Computed effects of side-chain swaps in an antibody Fv directed at a TfoX/Sxy family protein

The target is a TfoX/Sxy family protein from Roseibium, and the binder is an antibody Fv with a heavy chain (HC) and a light chain (LC), each numbered sequentially as shown.

Target sequence: MTDMDKQLLAERVRAVLPDENVTHRPMFGSIGFMLNGNLLCGAGKKGLMIRIDPAREADILKSPHVTQVRMSERRMRGFLRVGPDGLTTDEDLEHWIGVAMDYVGEMPAKEKK

Starting binder sequence: VH: QVQLVQSGAEVKKPGASVKVSCKASGYTFTSSDISWVRQAPGQGLEWMGVIRSSGSTKYAQKLQGRVTMTTDTSTSTAYMELRSLRSDDTAVYYCARLYLKWMRVWGQGTTVTVSS VL: DIQMTQSPSSLSASVGDRVTITCRASEDISNRLSWYQQKPGKAPKLLIYAAYEVATGVPSRFSGSGSGTDFTLTISSLQPEDFATYYCQQYKDDTTFGQGTKLEIK

All structures and binding effects described here were computed with a model, not measured in the laboratory.

The first design carried the swap LC Y49F, in the framework next to CDR-L2. Against the starting binder, the modelled interaction got stronger. Y49 had packed on the target's G98 and D102; F49 kept both and added V99. The likely reason is that a ring without a hydroxyl suits this partly greasy surface better. HC T28 also gained an H-bond to the target's N36. This design became the reference.

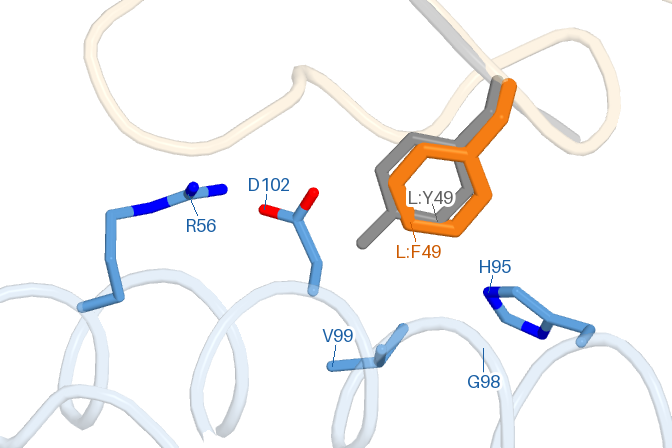
Close-up of LC Y49F, with the old side chain in gray, the new one in orange and the target's R56, H95, G98, V99 and D102 in blue. Each close-up shows one of several predicted models, with close polar atoms joined by dashes; a bond that most other predictions lack is treated as absent in the text.

The next design combined HC Y99F, in CDR-H3, with LC F49M. Together they were predicted to be highly damaging, and the reference stayed. HC Y99 had packed on the target's M101, D102, G105 and E106, with side-chain H-bonds to the G105 backbone and to E106. Phenylalanine has no hydroxyl to make those bonds, and methionine has no aromatic ring to replace that of F49. Neither new residue was placed with confidence, and the pair leaves their shares of the loss unresolved.

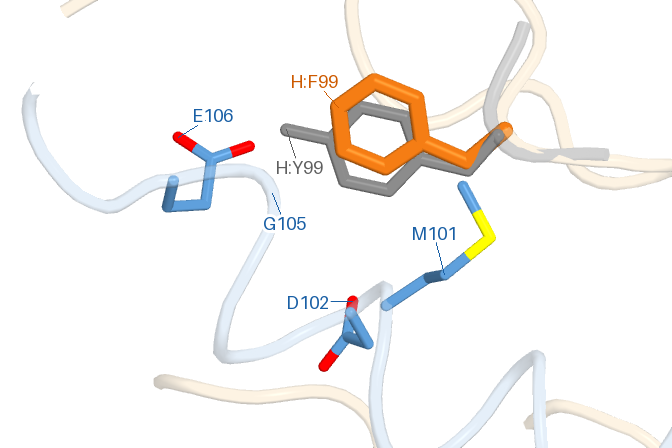
Close-up of HC Y99F with the target's M101, D102, G105 and E106.

LC D94G changed a residue in CDR-L3. Predicted binding was essentially unchanged, so the reference was kept. Neither the aspartate nor the glycine made a steady contact with the target, which fits the lack of effect: removing a charge matters little where nothing pairs with it.

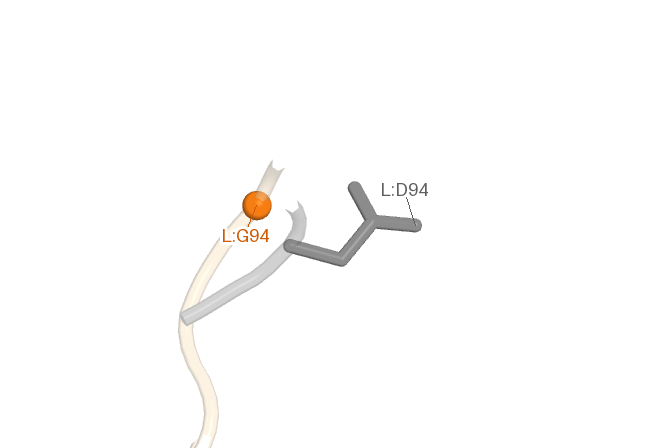
Close-up of LC D94G, with no target residue near enough to be drawn.

Two swaps came next, HC T30Y in CDR-H1 and LC V54A in CDR-L2. The pair was predicted to be advantageous and became the new reference. HC T30 had only grazed the target's D19, E20 and N21, whereas Y30 packed on N21 and N36 and its side chain formed an H-bond to the G105 backbone. LC residue 54 stayed at the edge of R56 before and after. The contacts therefore point to the larger, polar tyrosine as the probable source of the gain, though the swaps were not separated.

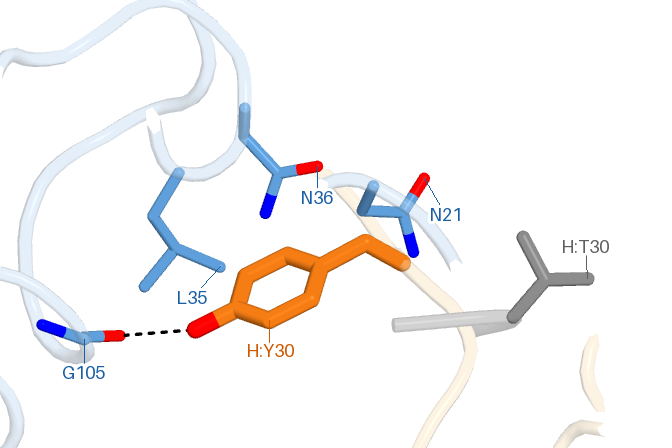
Close-up of HC T30Y, the old binder laid onto the new pose, with the target's N21, L35, N36 and G105.

In the following design, HC L100W in CDR-H3 was joined by LC Y91P in CDR-L3. The calculation strongly disfavored the combination, and the reference did not change. L100 had packed on the target's V16, I97 and M101, while LC Y91 made only slight contact with E94. Neither replacement settled into a dependable position. Tryptophan's bulk may be too much for the site that held leucine, but proline changed at the same time, so the cause remains open.

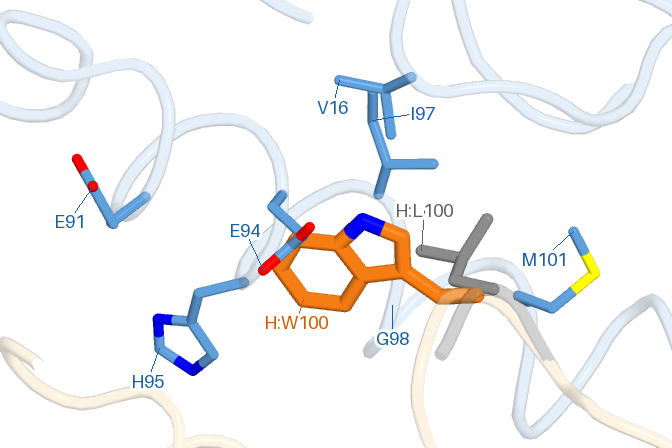
Close-up of HC L100W, the variant laid onto the earlier design's pose, with the target's V16, E91, E94, H95, I97, G98 and M101.

HC Y99N and LC F49W were then tried together. Predicted binding was sharply reduced, leaving the reference in place. N99 kept packing only on the target's M101, with a side-chain H-bond to that residue's backbone; the tyrosine's bonds to G105 and E106 were gone. W49 still packed on G98 and V99 but no longer on D102. HC R97 picked up a salt bridge with E106 and an H-bond to the G105 backbone, yet this did not compensate. Asparagine is probably too small to replace tyrosine's broad contact, though W49 may share the blame.

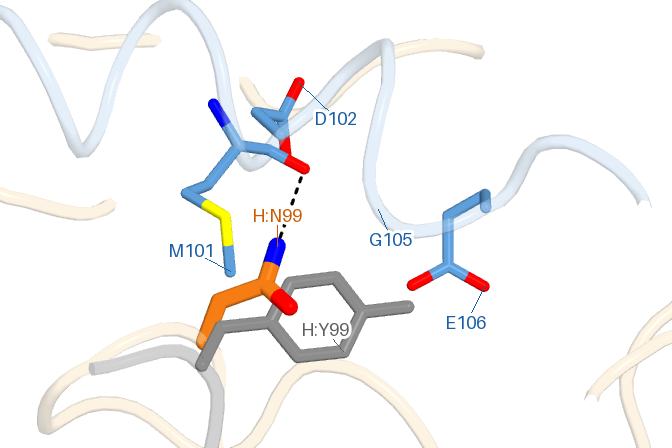
Close-up of HC Y99N with the target's M101, D102, G105 and E106.

Another design paired two CDR-H3 swaps, HC Y99F and HC L100E. They were predicted to be severely deleterious in combination, so the reference stood. In the reference, Y99 supplied packing and two side-chain H-bonds, and L100 packed on the target's V16, I97 and M101. Neither new side chain had a reliable modelled position. A charged glutamate is a poor match for that nonpolar patch, with the target's E94 also nearby, but the loss cannot be divided between the two positions.

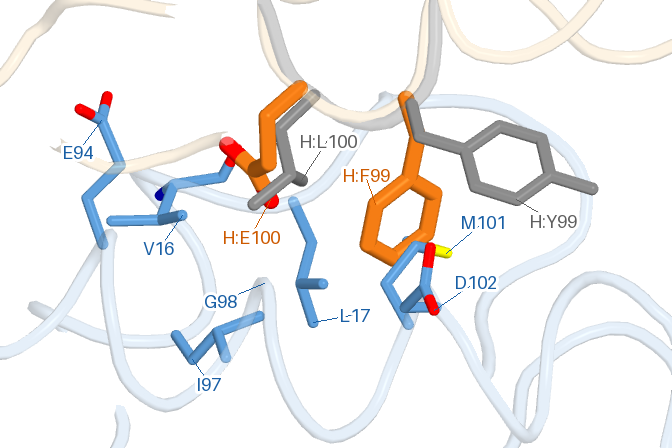
Close-up of HC Y99F and HC L100E, the variant laid onto the earlier design's pose, with the target's V16, L17, E94, I97, G98, M101 and D102.

HC Y30T and LC F49Y returned two positions to their starting residues. The modelled interaction got much weaker, and the reference was retained. T30 kept an H-bond to the target's N21 but lost the packing on N21 and N36 and the bond to the G105 backbone. Y49, by contrast, packed on the same G98, V99 and D102 as F49. The visible losses thus lie at HC position 30, where threonine is likely too short to reach as far, although both changes may contribute.

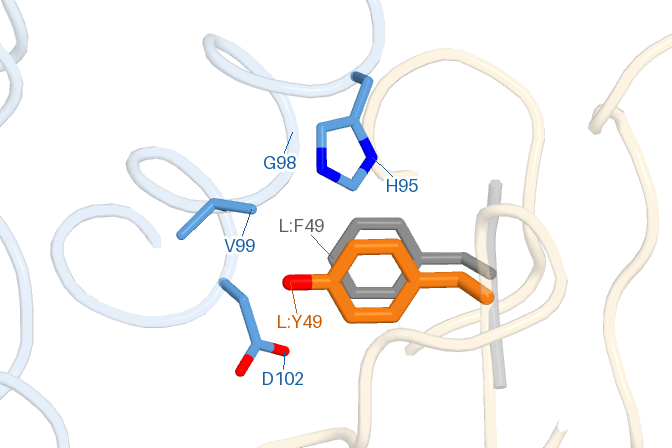
Close-up of LC F49Y with the target's H95, G98, V99 and D102.

HC T28N, in CDR-H1, was tested alone. It was predicted to be neutral, and the reference was not replaced. T28 had packed on the target's A109; N28 merely brushed N36, while neighboring HC Y27 gained packing on M107. One small polar residue replaced another at the rim, and the modest contact changes may have offset each other.

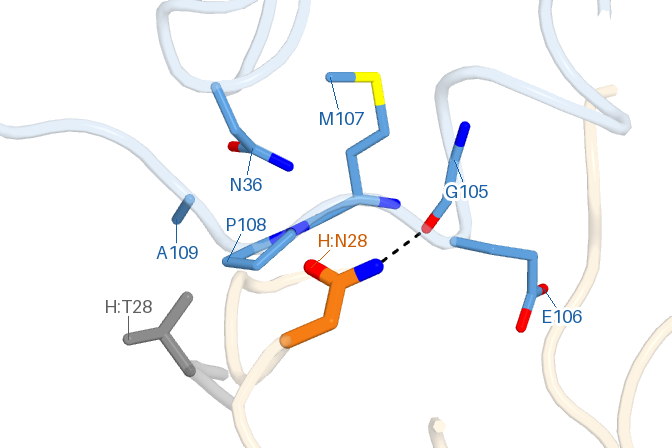
Close-up of HC T28N with the target's N36, G105, E106, M107, P108 and A109.

HC L100Y, also a single swap, put an aromatic residue into CDR-H3. Predicted binding fell steeply, and the reference stayed as it was. Y100 still packed on the target's V16 but lost I97 and M101, two of the three residues that L100 had covered. A bulkier side chain with a polar hydroxyl probably fits this nonpolar site less well than leucine.

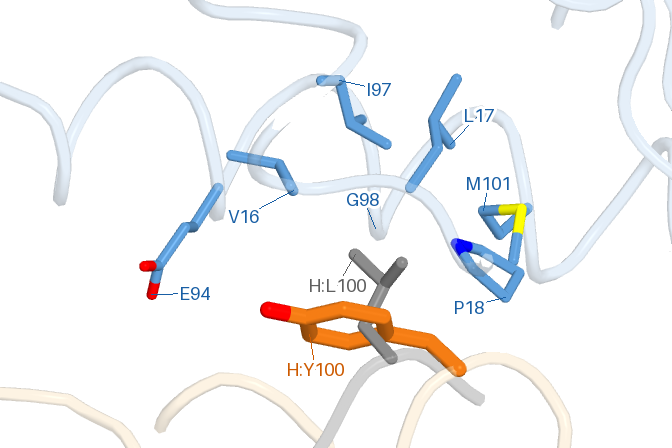
Close-up of HC L100Y with the target's V16, L17, P18, E94, I97, G98 and M101.

The next pair was HC Y27H in CDR-H1 and LC Y91D in CDR-L3. It was predicted to be strongly damaging, and the reference carried on. Both Y27 and H27 packed on the target's P108, so that contact does not account for the result. Elsewhere, HC Y30 lost its packing on N21, and LC S30 and R32 lost theirs on E91. An added negative charge near the acidic E91 and E94 could be unfavorable, but the effect of D91 was not isolated.

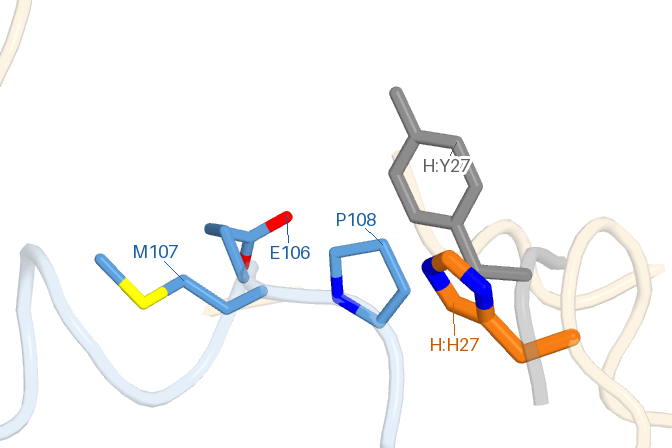
Close-up of HC Y27H with the target's E106, M107 and P108.

HC S31Y in CDR-H1 was combined with LC F49V. The calculation heavily disfavored this design, and the reference held. S31 had made H-bonds to the target's N21 through both its backbone and its side chain, and F49 had packed on G98, V99 and D102. The model gave neither replacement a trustworthy position. Valine is smaller than phenylalanine and lacks its ring, a plausible part of the loss, but the larger residue at HC 31 could also matter.

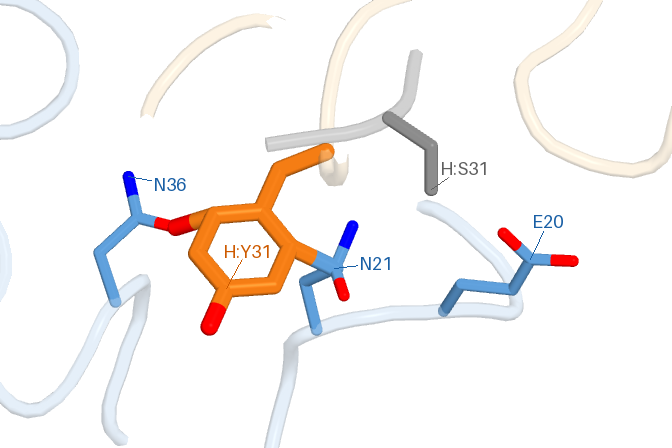
Close-up of HC S31Y with the target's E20, N21 and N36.

HC F29Y in CDR-H1 and HC L100I in CDR-H3 were introduced together. The pair was predicted to be beneficial and became the reference. I100 kept the packing on the target's V16, I97 and M101 and added E94, while residue 29 had no steady target contact in either form. Isoleucine keeps leucine's size and nonpolar character, so it plausibly accounts for the gain, though F29Y was never tested alone. HC Y30 lost its packing on N21 without reversing the overall result.

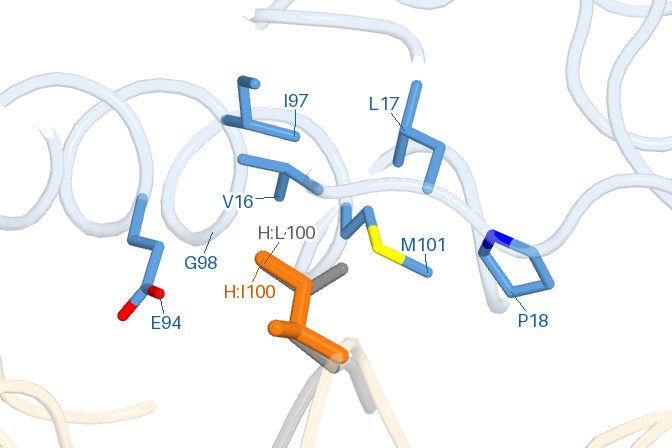
Close-up of HC L100I with the target's V16, L17, P18, E94, I97, G98 and M101.

HC R104K exchanged one basic residue for another in CDR-H3. Predicted binding barely moved, and the reference remained. R104 had both packed on the target's D102 and formed a salt bridge with it; K104 kept the salt bridge but not the packing. Preserving the positive charge is the likely reason the swap was tolerated.

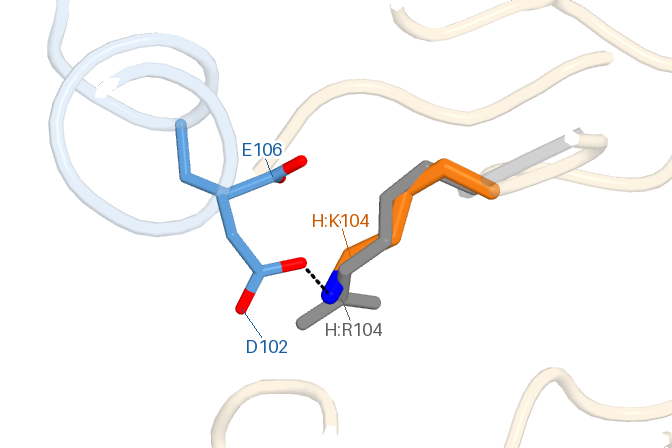
Close-up of HC R104K with the target's D102 and E106.

HC D33G in CDR-H1 and HC S53T in CDR-H2 were made in one design. Together they were predicted to be neutral, so the reference was unchanged. D33 had only skimmed the target's P18, and G33 had no steady contact. S53 had packed on E20, whereas T53 just touched D19. These are small contacts at the edge, and their loss apparently cost little.

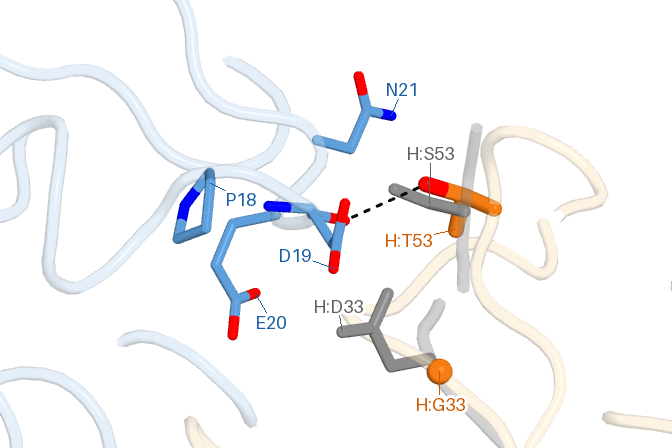
Close-up of HC S53T and HC D33G with the target's P18, D19, E20 and N21.

LC Y91F removed a single hydroxyl in CDR-L3. Predicted binding was reduced, and the reference was kept. Both tyrosine and phenylalanine made only marginal contact with the target's E94, so the listed contacts do not explain the loss.

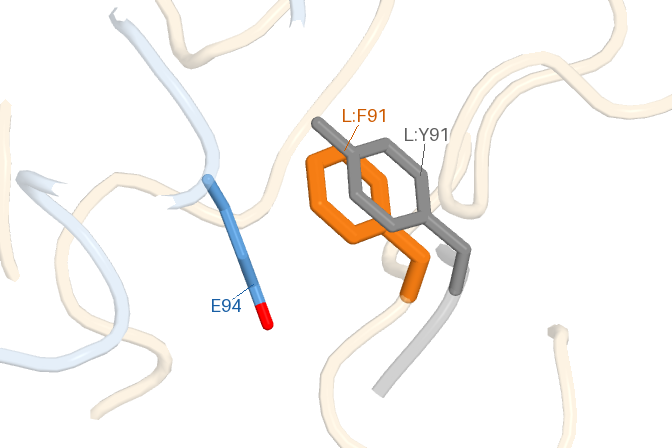
Close-up of LC Y91F with the target's E94.

HC S31L in CDR-H1 was paired with HC R97F in CDR-H3. The two were predicted to be tolerated, with no clear change, and the reference stayed. S31 and R97 had lightly touched the target's N21 and N36, respectively; L31 and F97 had no steady contact. HC Y30 regained packing on N21, which may have helped balance these minor losses.

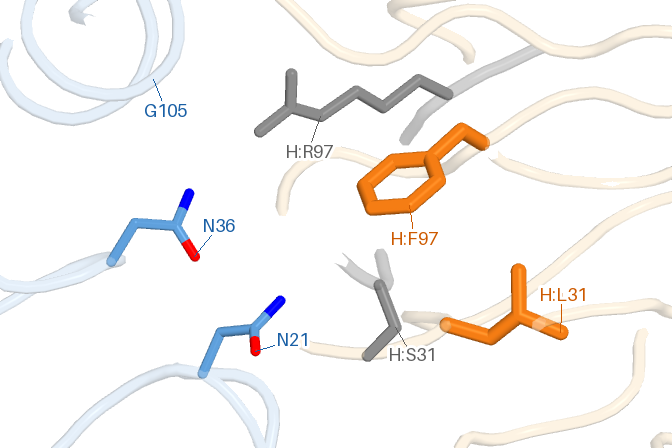
Close-up of HC S31L and HC R97F with the target's N21, N36 and G105.

LC F49I and LC T56N, the latter in CDR-L2, were tried together. The modelled interaction became far weaker, and the reference was not replaced. F49 had packed on the target's G98, V99 and D102, while T56 had bonded to D102 through both its backbone and its side chain. Neither new residue was confidently placed. Isoleucine is nonpolar but not aromatic, which may be a drawback here; the separate effect of T56N is unknown.

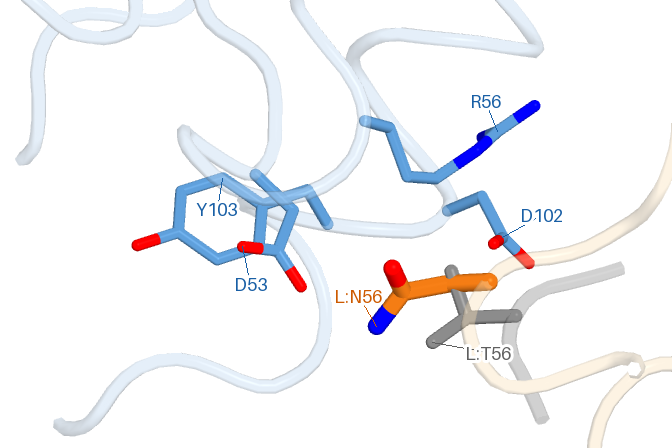
Close-up of LC T56N with the target's D53, R56, D102 and Y103.

The best design overall was therefore the reference set by HC F29Y and HC L100I, which also carried HC T30Y, LC Y49F and LC V54A. Its predicted binding was far better than that of the starting binder, with moderate confidence in the modelled interface.

Sequence of the best design: VH: QVQLVQSGAEVKKPGASVKVSCKASGYTYYSSDISWVRQAPGQGLEWMGVIRSSGSTKYAQKLQGRVTMTTDTSTSTAYMELRSLRSDDTAVYYCARLYIKWMRVWGQGTTVTVSS VL: DIQMTQSPSSLSASVGDRVTITCRASEDISNRLSWYQQKPGKAPKLLIFAAYEAATGVPSRFSGSGSGTDFTLTISSLQPEDFATYYCQQYKDDTTFGQGTKLEIK

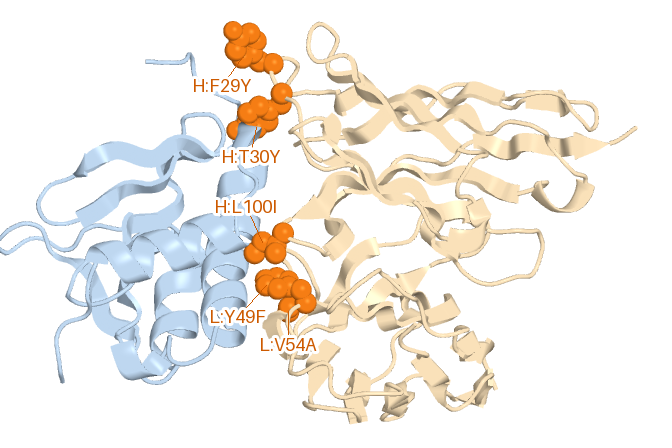
The whole final complex, target in pale blue and binder in pale orange, with the side chains that differ from the start shown as orange spheres.

For this target, the predictions favor phenylalanine at LC 49, against G98, V99 and D102. Tyrosine was weaker when compared directly, and methionine, tryptophan, valine and isoleucine all appeared in strongly disfavored pairs. At HC 100, the patch formed by V16, I97 and M101 calls for a compact nonpolar side chain: leucine served, isoleucine came with a gain, and tyrosine alone was costly. Tryptophan and glutamate also failed there, but in pairs. HC 99 is best left as tyrosine, which combines packing with H-bonds to G105 and E106; phenylalanine and asparagine fared badly, though never alone. Tyrosine at HC 30 looks useful for reaching N36 and G105, again on paired evidence. HC 104 needs a positive charge facing D102, and either arginine or lysine supplies it. LC 91 should stay tyrosine, even though its contacts do not show why. LC R32, Y52 and E53 were never varied, but their modelled contacts with E91, E94, H95 and R56 argue for keeping them. Changes at HC 28 and LC 94 mattered little. What to avoid is bulk or charge at HC 100, loss of the aromatic ring at LC 49, and loss of the tyrosine hydroxyl at HC 99.